Mutating an antibody Fv against the PRC barrel domain of RimM

The target was the PRC barrel domain of the ribosome maturation factor RimM from Nitrosomonas europaea. The site was an acidic loop together with a mostly hydrophobic patch on the neighbouring strands.

Target sequence: EDGYYWTDLIGISVVNMQGEPLGTVAGLFETGANDVLRVRLSGSSKDELIPFVDQVIRQVDLESRQITVDWELGY

Starting Fv: VH: EVQLVQSGAEVKKPGESLKISCKGSGYTPELIEDGWVRQMPGKGLEWMGIINYYFGTTRYSPSFQGQVTISADKSITTAYLQWSSLKASDTAMYYCARLDEGNNFKYWGQGTLVTVSS VL: DIVMTQTPLSSPVTLGQPASISCRSSQSLLDRRGRTRLSWLQQRPGQPPRLLIYDASNRASGVPDRFSGSGAGTDFTLKISRVEAEDVGVYYCMQSRDKVRTFGGGTKVEIK

Backbone model:
């Protein structure tokens, strides 16, 4: 499932399905049901918690340093 | 101090539906996760699945996938275990349990006995 | 699924004597953070399970120090250094290495 180390994801850009920037990866952590992507939102001191599941994490591109998520803020 | 209080014992007939609950009180972390465990009469423990309240995401044991529905209502810190059509083989004690911050099932409900017989 | 195998099935013990329970997993329980994701639970007669040991060797809060856990990889042991009457019950190992958790079959400890 994971073709990369979690440390490789820290600081990577996170964009939505429309290509709009959401923020940068601040961390990843495990929970009982799913892993979680912690995203520091652009222009904010707040973090967004995004479930690290195939339905939401649509692309992880380490070359361009970008993760594309199917996610709406405030969800 | 976290406490989990489960709904009362149920006596049902095959084919009936049922929804049992597990209501938490005490400290409520941001990412609440509650699991369900079955213990058939005289048998060991079987892990059924878990729900993350924040995301609404679930993870089921393959044996229980499609057999039960785990859900939660974050506003009242309550998890649910639900059958659409009970079978006699569903007769068992059902426990809920909550993960602590170390991802260990530290907190357990008192159990709900479900008896399914004609 | 990770298969958890416990032995013995039953452990009759004289009061004040030690008891030892074995648990073997079909895969290593070491996770990516270096934790060994093995728990021991106690279920006294008529009661819900209670967490005794987490991460193979750490006692949960309120658990007497006569309980100790050890092991790594796939082989684990729960020891009770001096069995007391209140220790009667069934003991289960459980793995949390996989998100689909599994239990061992249980070991009944009883006073002979």
């Amino acid at each position: 499932e994971d073709g990369y180390y979690w440390t490789d994801l820290i600081g990577i850009s996170v964009v939505n399905m429309q290509g709009e920037p959401l923020g940068t990866v601040a961390g990843l952590f495990e929970t009982g049901a799913n892993d979680v992507l912690r995203v520091r939102l652009s222009g904010s001191s707040k973090d967004e918690l995004i479930p690290f599941v195939d339905q939401v994490i649509r692309q992880v591109d380490l070359e361009s340093r970008q993760i594309t998520v199917d996610w709406e803020l405030g969800y | 101090e976290v406490q989990l209080v489960q709904s009362g014992a149920e006596v049902k007939k095959p084919g009936e539906s049922l929804k049992i609950s597990c209501k938490g009180s005490g400290y409520t972390p941001e990412l609440i996760e509650d699991g369900w465990v079955r213990q058939m009469p005289g048998k060991g423990l079987e892990w059924m699945g878990i729900i993350n309240y924040y995301f609404g995401t679930t993870r089921y044991s393959p044996s229980f996938q499609g057999q039960v529905t785990i859900s939660a209502d974050k506003s009242i810190t309550t998890a649910y275990l639900q059958w659409s059509s009970l079978k006699a083989s569903d007769t068992a004690m059902y426990y809920c349990a909550r993960l602590d911050e170390g991802n260990n099932f530290k907190y357990w409900g008192q159990g709900t006995l479900v008896t399914v017989s004609s | 699924d990770i298969v958890m195998t416990q032995t013995p099935l039953s452990s009759p013990v004289t009061l004040g004597q030690p008891a030892s329970i074995s648990c073997r997993s079909s895969q290593s329980l070491l996770d990516r953070r270096g934790r060994t994701r093995l728990s021991w639970l106690q279920q006294r007669p008529g009661q819900p399970p209670r967490l005794l040991i987490y991460d193979a060797s750490n006692r949960a809060s309120g658990v007497p120090d006569r309980f100790s856990g050890s092991g790594a990889g796939t082989d684990f042991t729960l020891k009770i250094s001096r069995v007391e009457a209140e220790d009667v019950g069934v003991y289960y190992c459980m793995q949390s290495r996989d998100k689909v958790r599994t239990f061992g079959g249980g070991t009944k400890v009883e006073i002979k």

Residues are numbered sequentially along each chain, without an antibody numbering scheme. The target loop comprised E30, T31, G32, A33, N34 and D35. The strands contributed F29, V36, R38, L49, I50 and P51, and another loop supplied W71. All structures and outcomes here came from a model's prediction of the interface, and none was measured in a lab.

In the starting design, heavy-chain E33 in CDR-H1 and heavy-chain I50, T57 and R59 in CDR-H2 met the target loop, as did light-chain K99 in CDR-L3. Heavy-chain L31 and F55 rested on the strands, while light-chain R32 in CDR-L1 formed salt bridges with target D2 and E30.

Trial 1, heavy-chain E33I/T57I, was far inferior to the starting design by the score. Heavy-chain E33 had hydrogen bonded to target T31 and the backbone of G32 and A33, and heavy-chain T57 to target N34. With the isoleucines, the Fv could not be placed reliably on the target. Their side chains cannot form hydrogen bonds, a likely cause, though the two mutations were not separated.

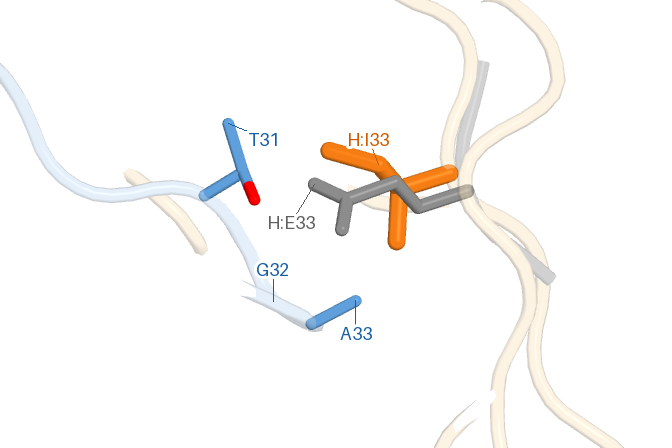
Heavy-chain E33I, with the old side chain in gray, the new one in orange and target T31, G32 and A33 in blue. Only one of the repeated predictions is pictured each time, with dashes for its possible hydrogen bonds; the text follows the consensus of the predictions, so the two can differ.

Trial 2 made heavy-chain T57S, which was inferior by the score. Serine kept the hydrogen bond to target N34 but no longer packed against it. Elsewhere, heavy-chain E30 gained contacts with target R38 and L49, and heavy-chain F55 reached target W71, without making up the difference. The threonine methyl group probably helped CDR-H2 fit against the loop.

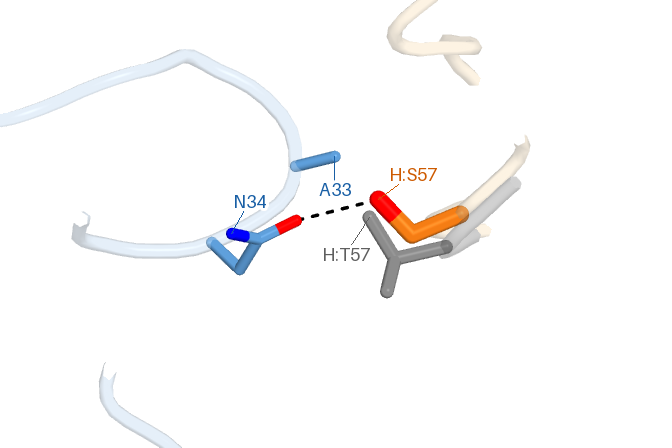
Heavy-chain T57S beside target A33 and N34.

In trial 3, heavy-chain R59Q was about level by the score, so the starting design remained the running best. The arginine had hydrogen bonded to the backbone of target A33, which glutamine only grazed. Light-chain R101 picked up a hydrogen bond to the backbone of target G32, and this may have offset the loss.

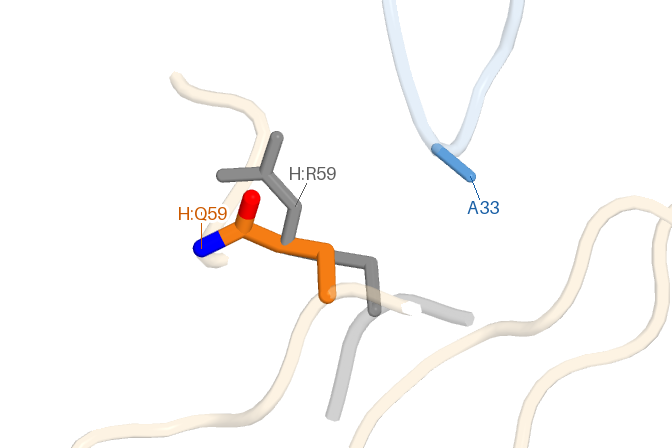
Heavy-chain R59Q beside target A33.

Trial 4 combined heavy-chain E33T/T57Y and was far inferior by the score. No dependable arrangement of the complex emerged, although both new side chains could in principle replace hydrogen bonds to the target loop. Threonine lacks the charge and reach of glutamate, and tyrosine may have been too bulky beside target N34. Either mutation, or both, could have been responsible.

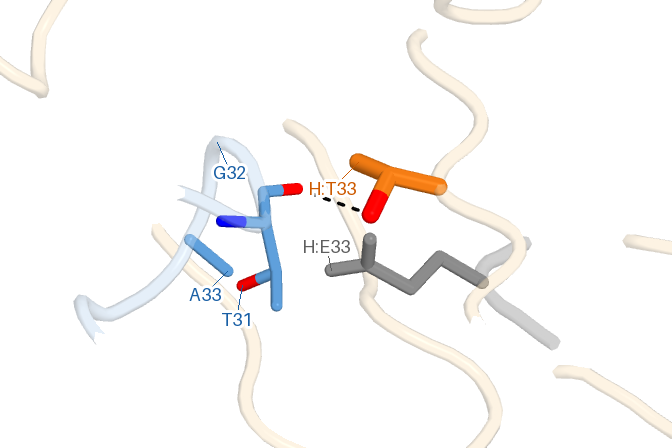
Heavy-chain E33T with target T31, G32 and A33.

Trial 5, heavy-chain E33D, was superior by the score and became the running best. Aspartate gave up the hydrogen bond to target T31, kept those to the backbone of G32 and A33, and packed against G32 as well as T31. A carboxylate is well suited to accepting hydrogen bonds from a loop's exposed backbone NH groups. Light-chain R33, R35 and K99 also gained salt bridges with target E30, suggesting that the shorter side chain let the loop settle differently in this design.

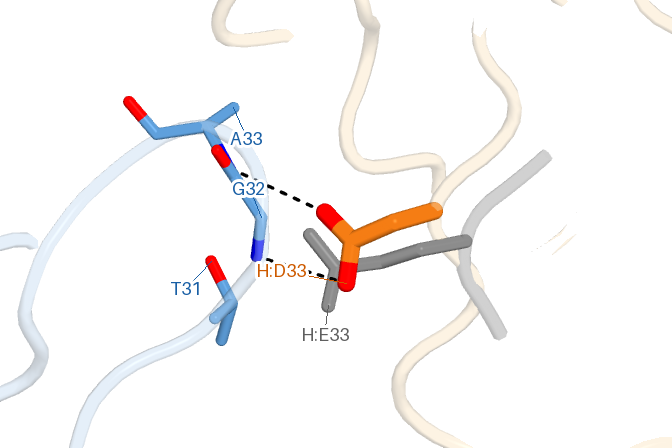
Heavy-chain E33D with target T31, G32 and A33.

Trial 6 introduced heavy-chain N103G in CDR-H3, and the score was essentially unchanged. In the running best, the asparagine hydrogen bonded to and lay against target E30, whereas glycine made no lasting contact. Those asparagine contacts apparently added little, perhaps because water serves an exposed glutamate about as well. The mutation was not kept.

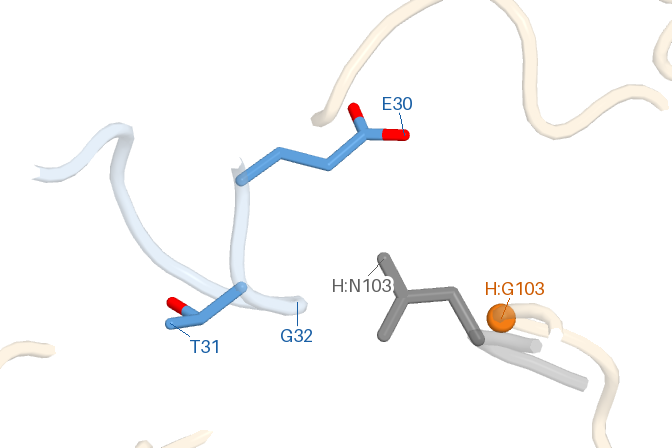
Heavy-chain N103G near target E30, T31 and G32.

In trial 7, heavy-chain F55I/N103S was far inferior by the score. The ring of heavy-chain F55 had covered target V36, L49, I50 and P51, and the variant's placement on the target was uncertain. Since removing the side chain at heavy-chain 103 had been tolerated, F55I was the likelier cause, though it was not tested alone. A smaller, branched isoleucine may not cover that patch as a flat ring does.

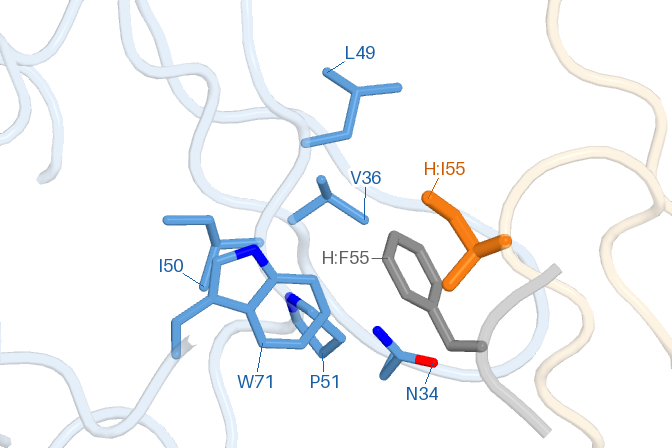
Heavy-chain F55I among target N34, V36, L49, I50, P51 and W71.

Trial 8 made heavy-chain N103L, which was superior by the score and joined heavy-chain E33D in the running best. Leucine lost the hydrogen bond to target E30 but packed against both E30 and T31. Together with the neutral glycine result, this suggested that the position gained more from covering the nonpolar parts of those residues than from a polar contact.

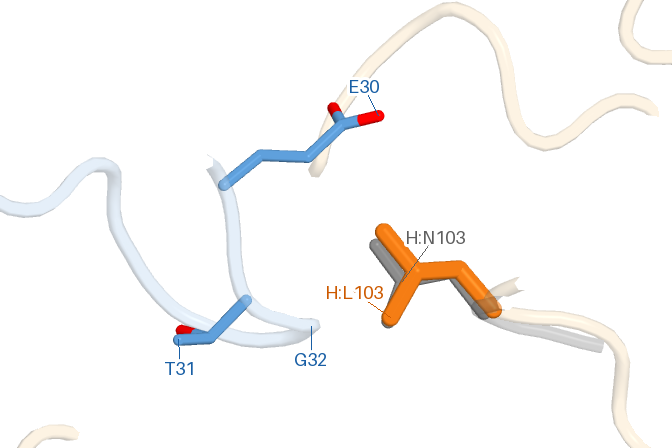
Heavy-chain N103L near target E30, T31 and G32.

Trial 9, heavy-chain D33Y/F55S, was far inferior by the score. The prediction gave no trustworthy complex. One mutation put a bulky ring in place of the carboxylate that held the backbone of target G32 and A33. The other left a small polar group where phenylalanine had rested on target V36, L49 and P51. Both plausibly did harm, in unknown shares.

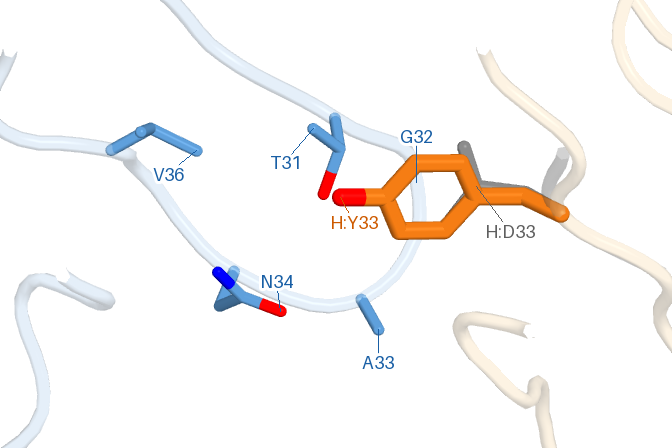
Heavy-chain D33Y, overlaid on the earlier design's pose, with target T31, G32, A33, N34 and V36.

In trial 10, the reversion heavy-chain D33E was on a par with the running best by the score, and aspartate stayed. Glutamate recovered the hydrogen bond to target T31 while keeping the packing on T31 and G32 and the bonds to the loop backbone. With heavy-chain L103 present, either acid served, so the earlier advantage of aspartate seemed to depend on its surroundings.

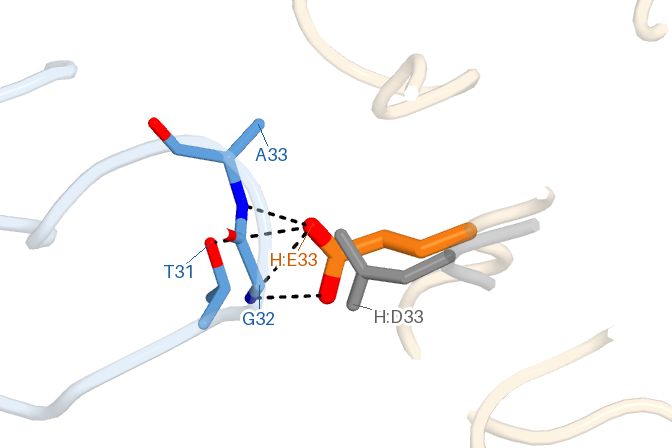
Heavy-chain D33E with target T31, G32 and A33.

Trial 11 paired heavy-chain N52L in CDR-H2 with light-chain R97L in CDR-L3. The pair was superior by the score, and both were carried forward. Heavy-chain N52 had only brushed target T31, A33 and N34, whereas leucine packed against T31. Light-chain 97 had no consistent target contact before or after.

The surrounding interface shifted too. Heavy-chain E30 gained a salt bridge with target R38 and contact with L49, and heavy-chain L31 traded target F29 for T31. Packing was lost between heavy-chain T57 and target N34, and between light-chain R32 and target W6. Better nonpolar enclosure of target T31 was a plausible reason for the gain, but an indirect effect of the light-chain mutation could not be excluded.

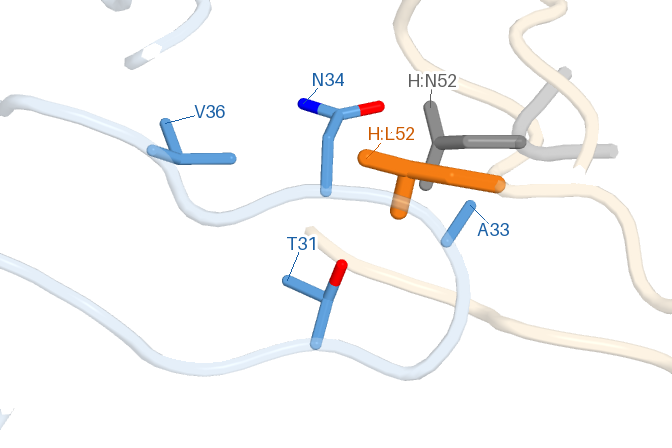
Heavy-chain N52L beside target T31, A33, N34 and V36.

Trial 12 made heavy-chain Y54M/F55L and was far inferior by the score. Heavy-chain Y54 had leaned on target L49, which methionine scarcely reached. Leucine at heavy-chain 55 kept target V36, L49 and P51 but lost I50 and W71. Heavy-chain E30 and L31 also came away from target L49 and V36, respectively, and a new hydrogen bond from light-chain R101 to the target G32 backbone did not compensate. Both replacements were hydrophobic, so the breadth or shape of one or both rings probably mattered.

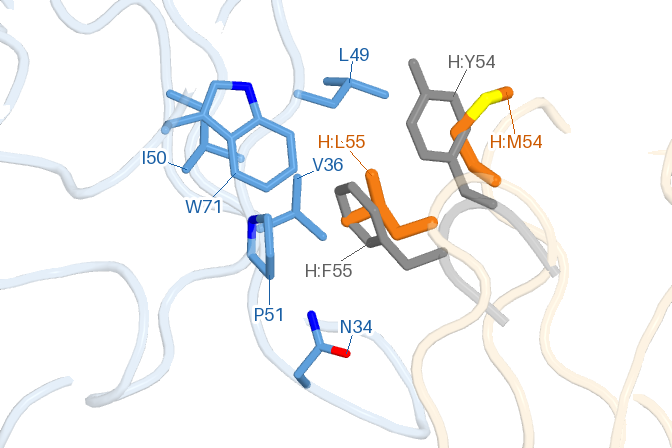
Heavy-chain Y54M/F55L among target N34, V36, L49, I50, P51 and W71.

Trial 13, heavy-chain E30L in CDR-H1, left the score about where it was and was not kept. The salt bridge to target R38 disappeared, and leucine made only glancing contact with target L49. Heavy-chain L31 moved from target V36 to F29, light-chain R32 met target Y5, and light-chain R33 formed a salt bridge with target E30. The bridge to target R38 was either worth little or balanced by these changes.

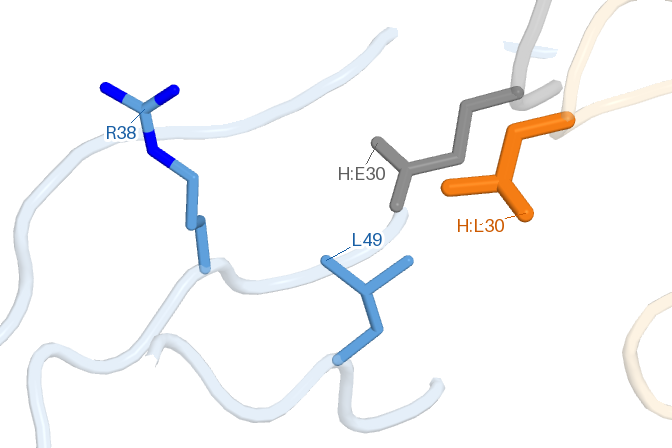
Heavy-chain E30L beside target R38 and L49.

In trial 14, heavy-chain D33R was far inferior by the score. The aspartate had gripped the backbone of target G32 and A33, and with arginine the Fv found no well-defined position. Arginine is long, positive and a hydrogen bond donor, so it probably could not fill a place suited to a compact acceptor, even beside an acidic loop. Here a mutation at this position alone was enough to disrupt the predicted interface.

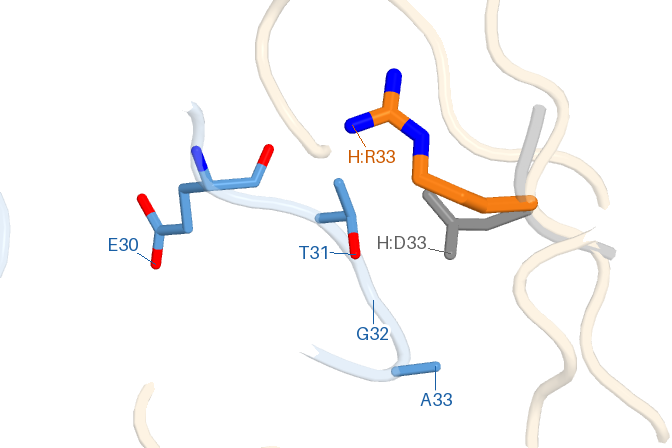
Heavy-chain D33R, overlaid on the earlier design's pose, with target E30, T31, G32 and A33.

Trial 15 introduced light-chain R32G, which was comparable to the running best by the score and was not kept. Despite its salt bridges in the starting design, this arginine no longer had a stable target contact, and glycine merely skimmed target Y5. There seemed to be little left to lose at this position.

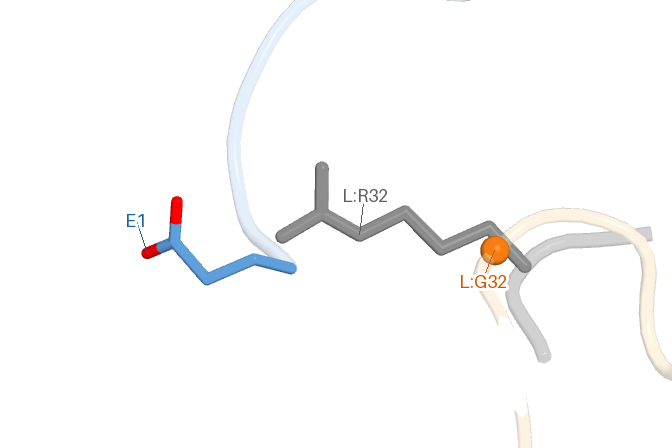
Light-chain R32G with target E1.

Trial 16, heavy-chain F55L/T57Q, was far inferior by the score. Of the target patch that phenylalanine had covered, leucine retained only P51. Glutamine kept the hydrogen bond to target N34 and also touched P51. Heavy-chain L31 lost its packing on target T31 and V36, and heavy-chain D33 lost its bond to the target A33 backbone. New hydrogen bonds from heavy-chain R59 to target N34 and from light-chain R101 to the target G32 backbone did not rescue the design. Loss of the ring was a likely cause, although the longer glutamine may also have displaced CDR-H2.

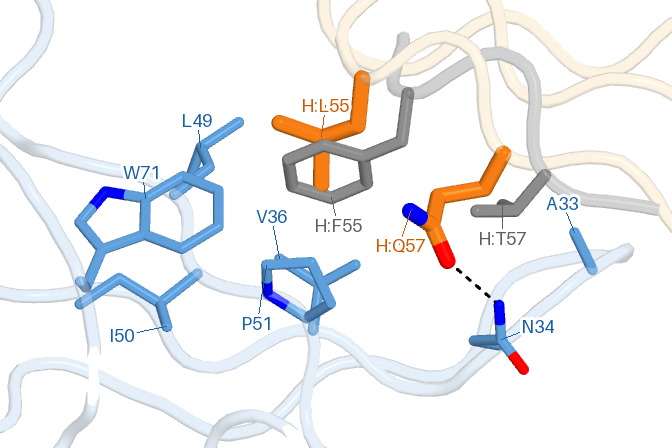
Heavy-chain F55L/T57Q among target A33, N34, V36, L49, I50, P51 and W71.

The overall best was the design from trial 11, carrying heavy-chain E33D/N52L/N103L and light-chain R97L. It was far superior to the starting design by the score, and its interface was predicted with confidence.

Final Fv: VH: EVQLVQSGAEVKKPGESLKISCKGSGYTPELIDDGWVRQMPGKGLEWMGIILYYFGTTRYSPSFQGQVTISADKSITTAYLQWSSLKASDTAMYYCARLDEGLNFKYWGQGTLVTVSS VL: DIVMTQTPLSSPVTLGQPASISCRSSQSLLDRRGRTRLSWLQQRPGQPPRLLIYDASNRASGVPDRFSGSGAGTDFTLKISRVEAEDVGVYYCMQSLDKVRTFGGGTKVEIK

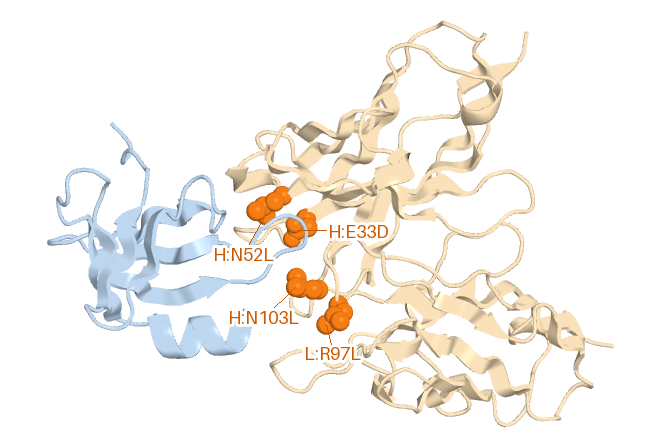
The whole final complex, with the target in pale blue, the Fv in pale orange and the side chains that differ from the start as orange spheres.

Taken together, the predictions favored a binder that held the target loop by its backbone and covered the adjacent hydrophobic patch. For the loop, they favored a carboxylate at heavy-chain 33 facing target G32 and A33, with aspartate matching or exceeding glutamate. For the patch, they favored phenylalanine at heavy-chain 55 over target V36, L49, I50, P51 and W71, with heavy-chain Y54 alongside. Every variant lacking that phenylalanine was far inferior, although each also carried a second mutation.

Around these positions, the predictions favored nonpolar packing on target T31, from leucine at heavy-chain 103 and possibly at heavy-chain 52, which was tested only together with light-chain R97L. Threonine was preferred to serine at heavy-chain 57, beside target N34. Heavy-chain I50 on target G32 and A33, and light-chain K99 with its salt bridge to target D35, belonged to the final interface but were never varied. Heavy-chain E30, heavy-chain R59 and light-chain R32 each tolerated the one replacement tried. The changes to avoid, by these predictions, were removing or reversing the negative charge at heavy-chain 33 and exchanging the ring at heavy-chain 55 for a smaller side chain, even a hydrophobic one.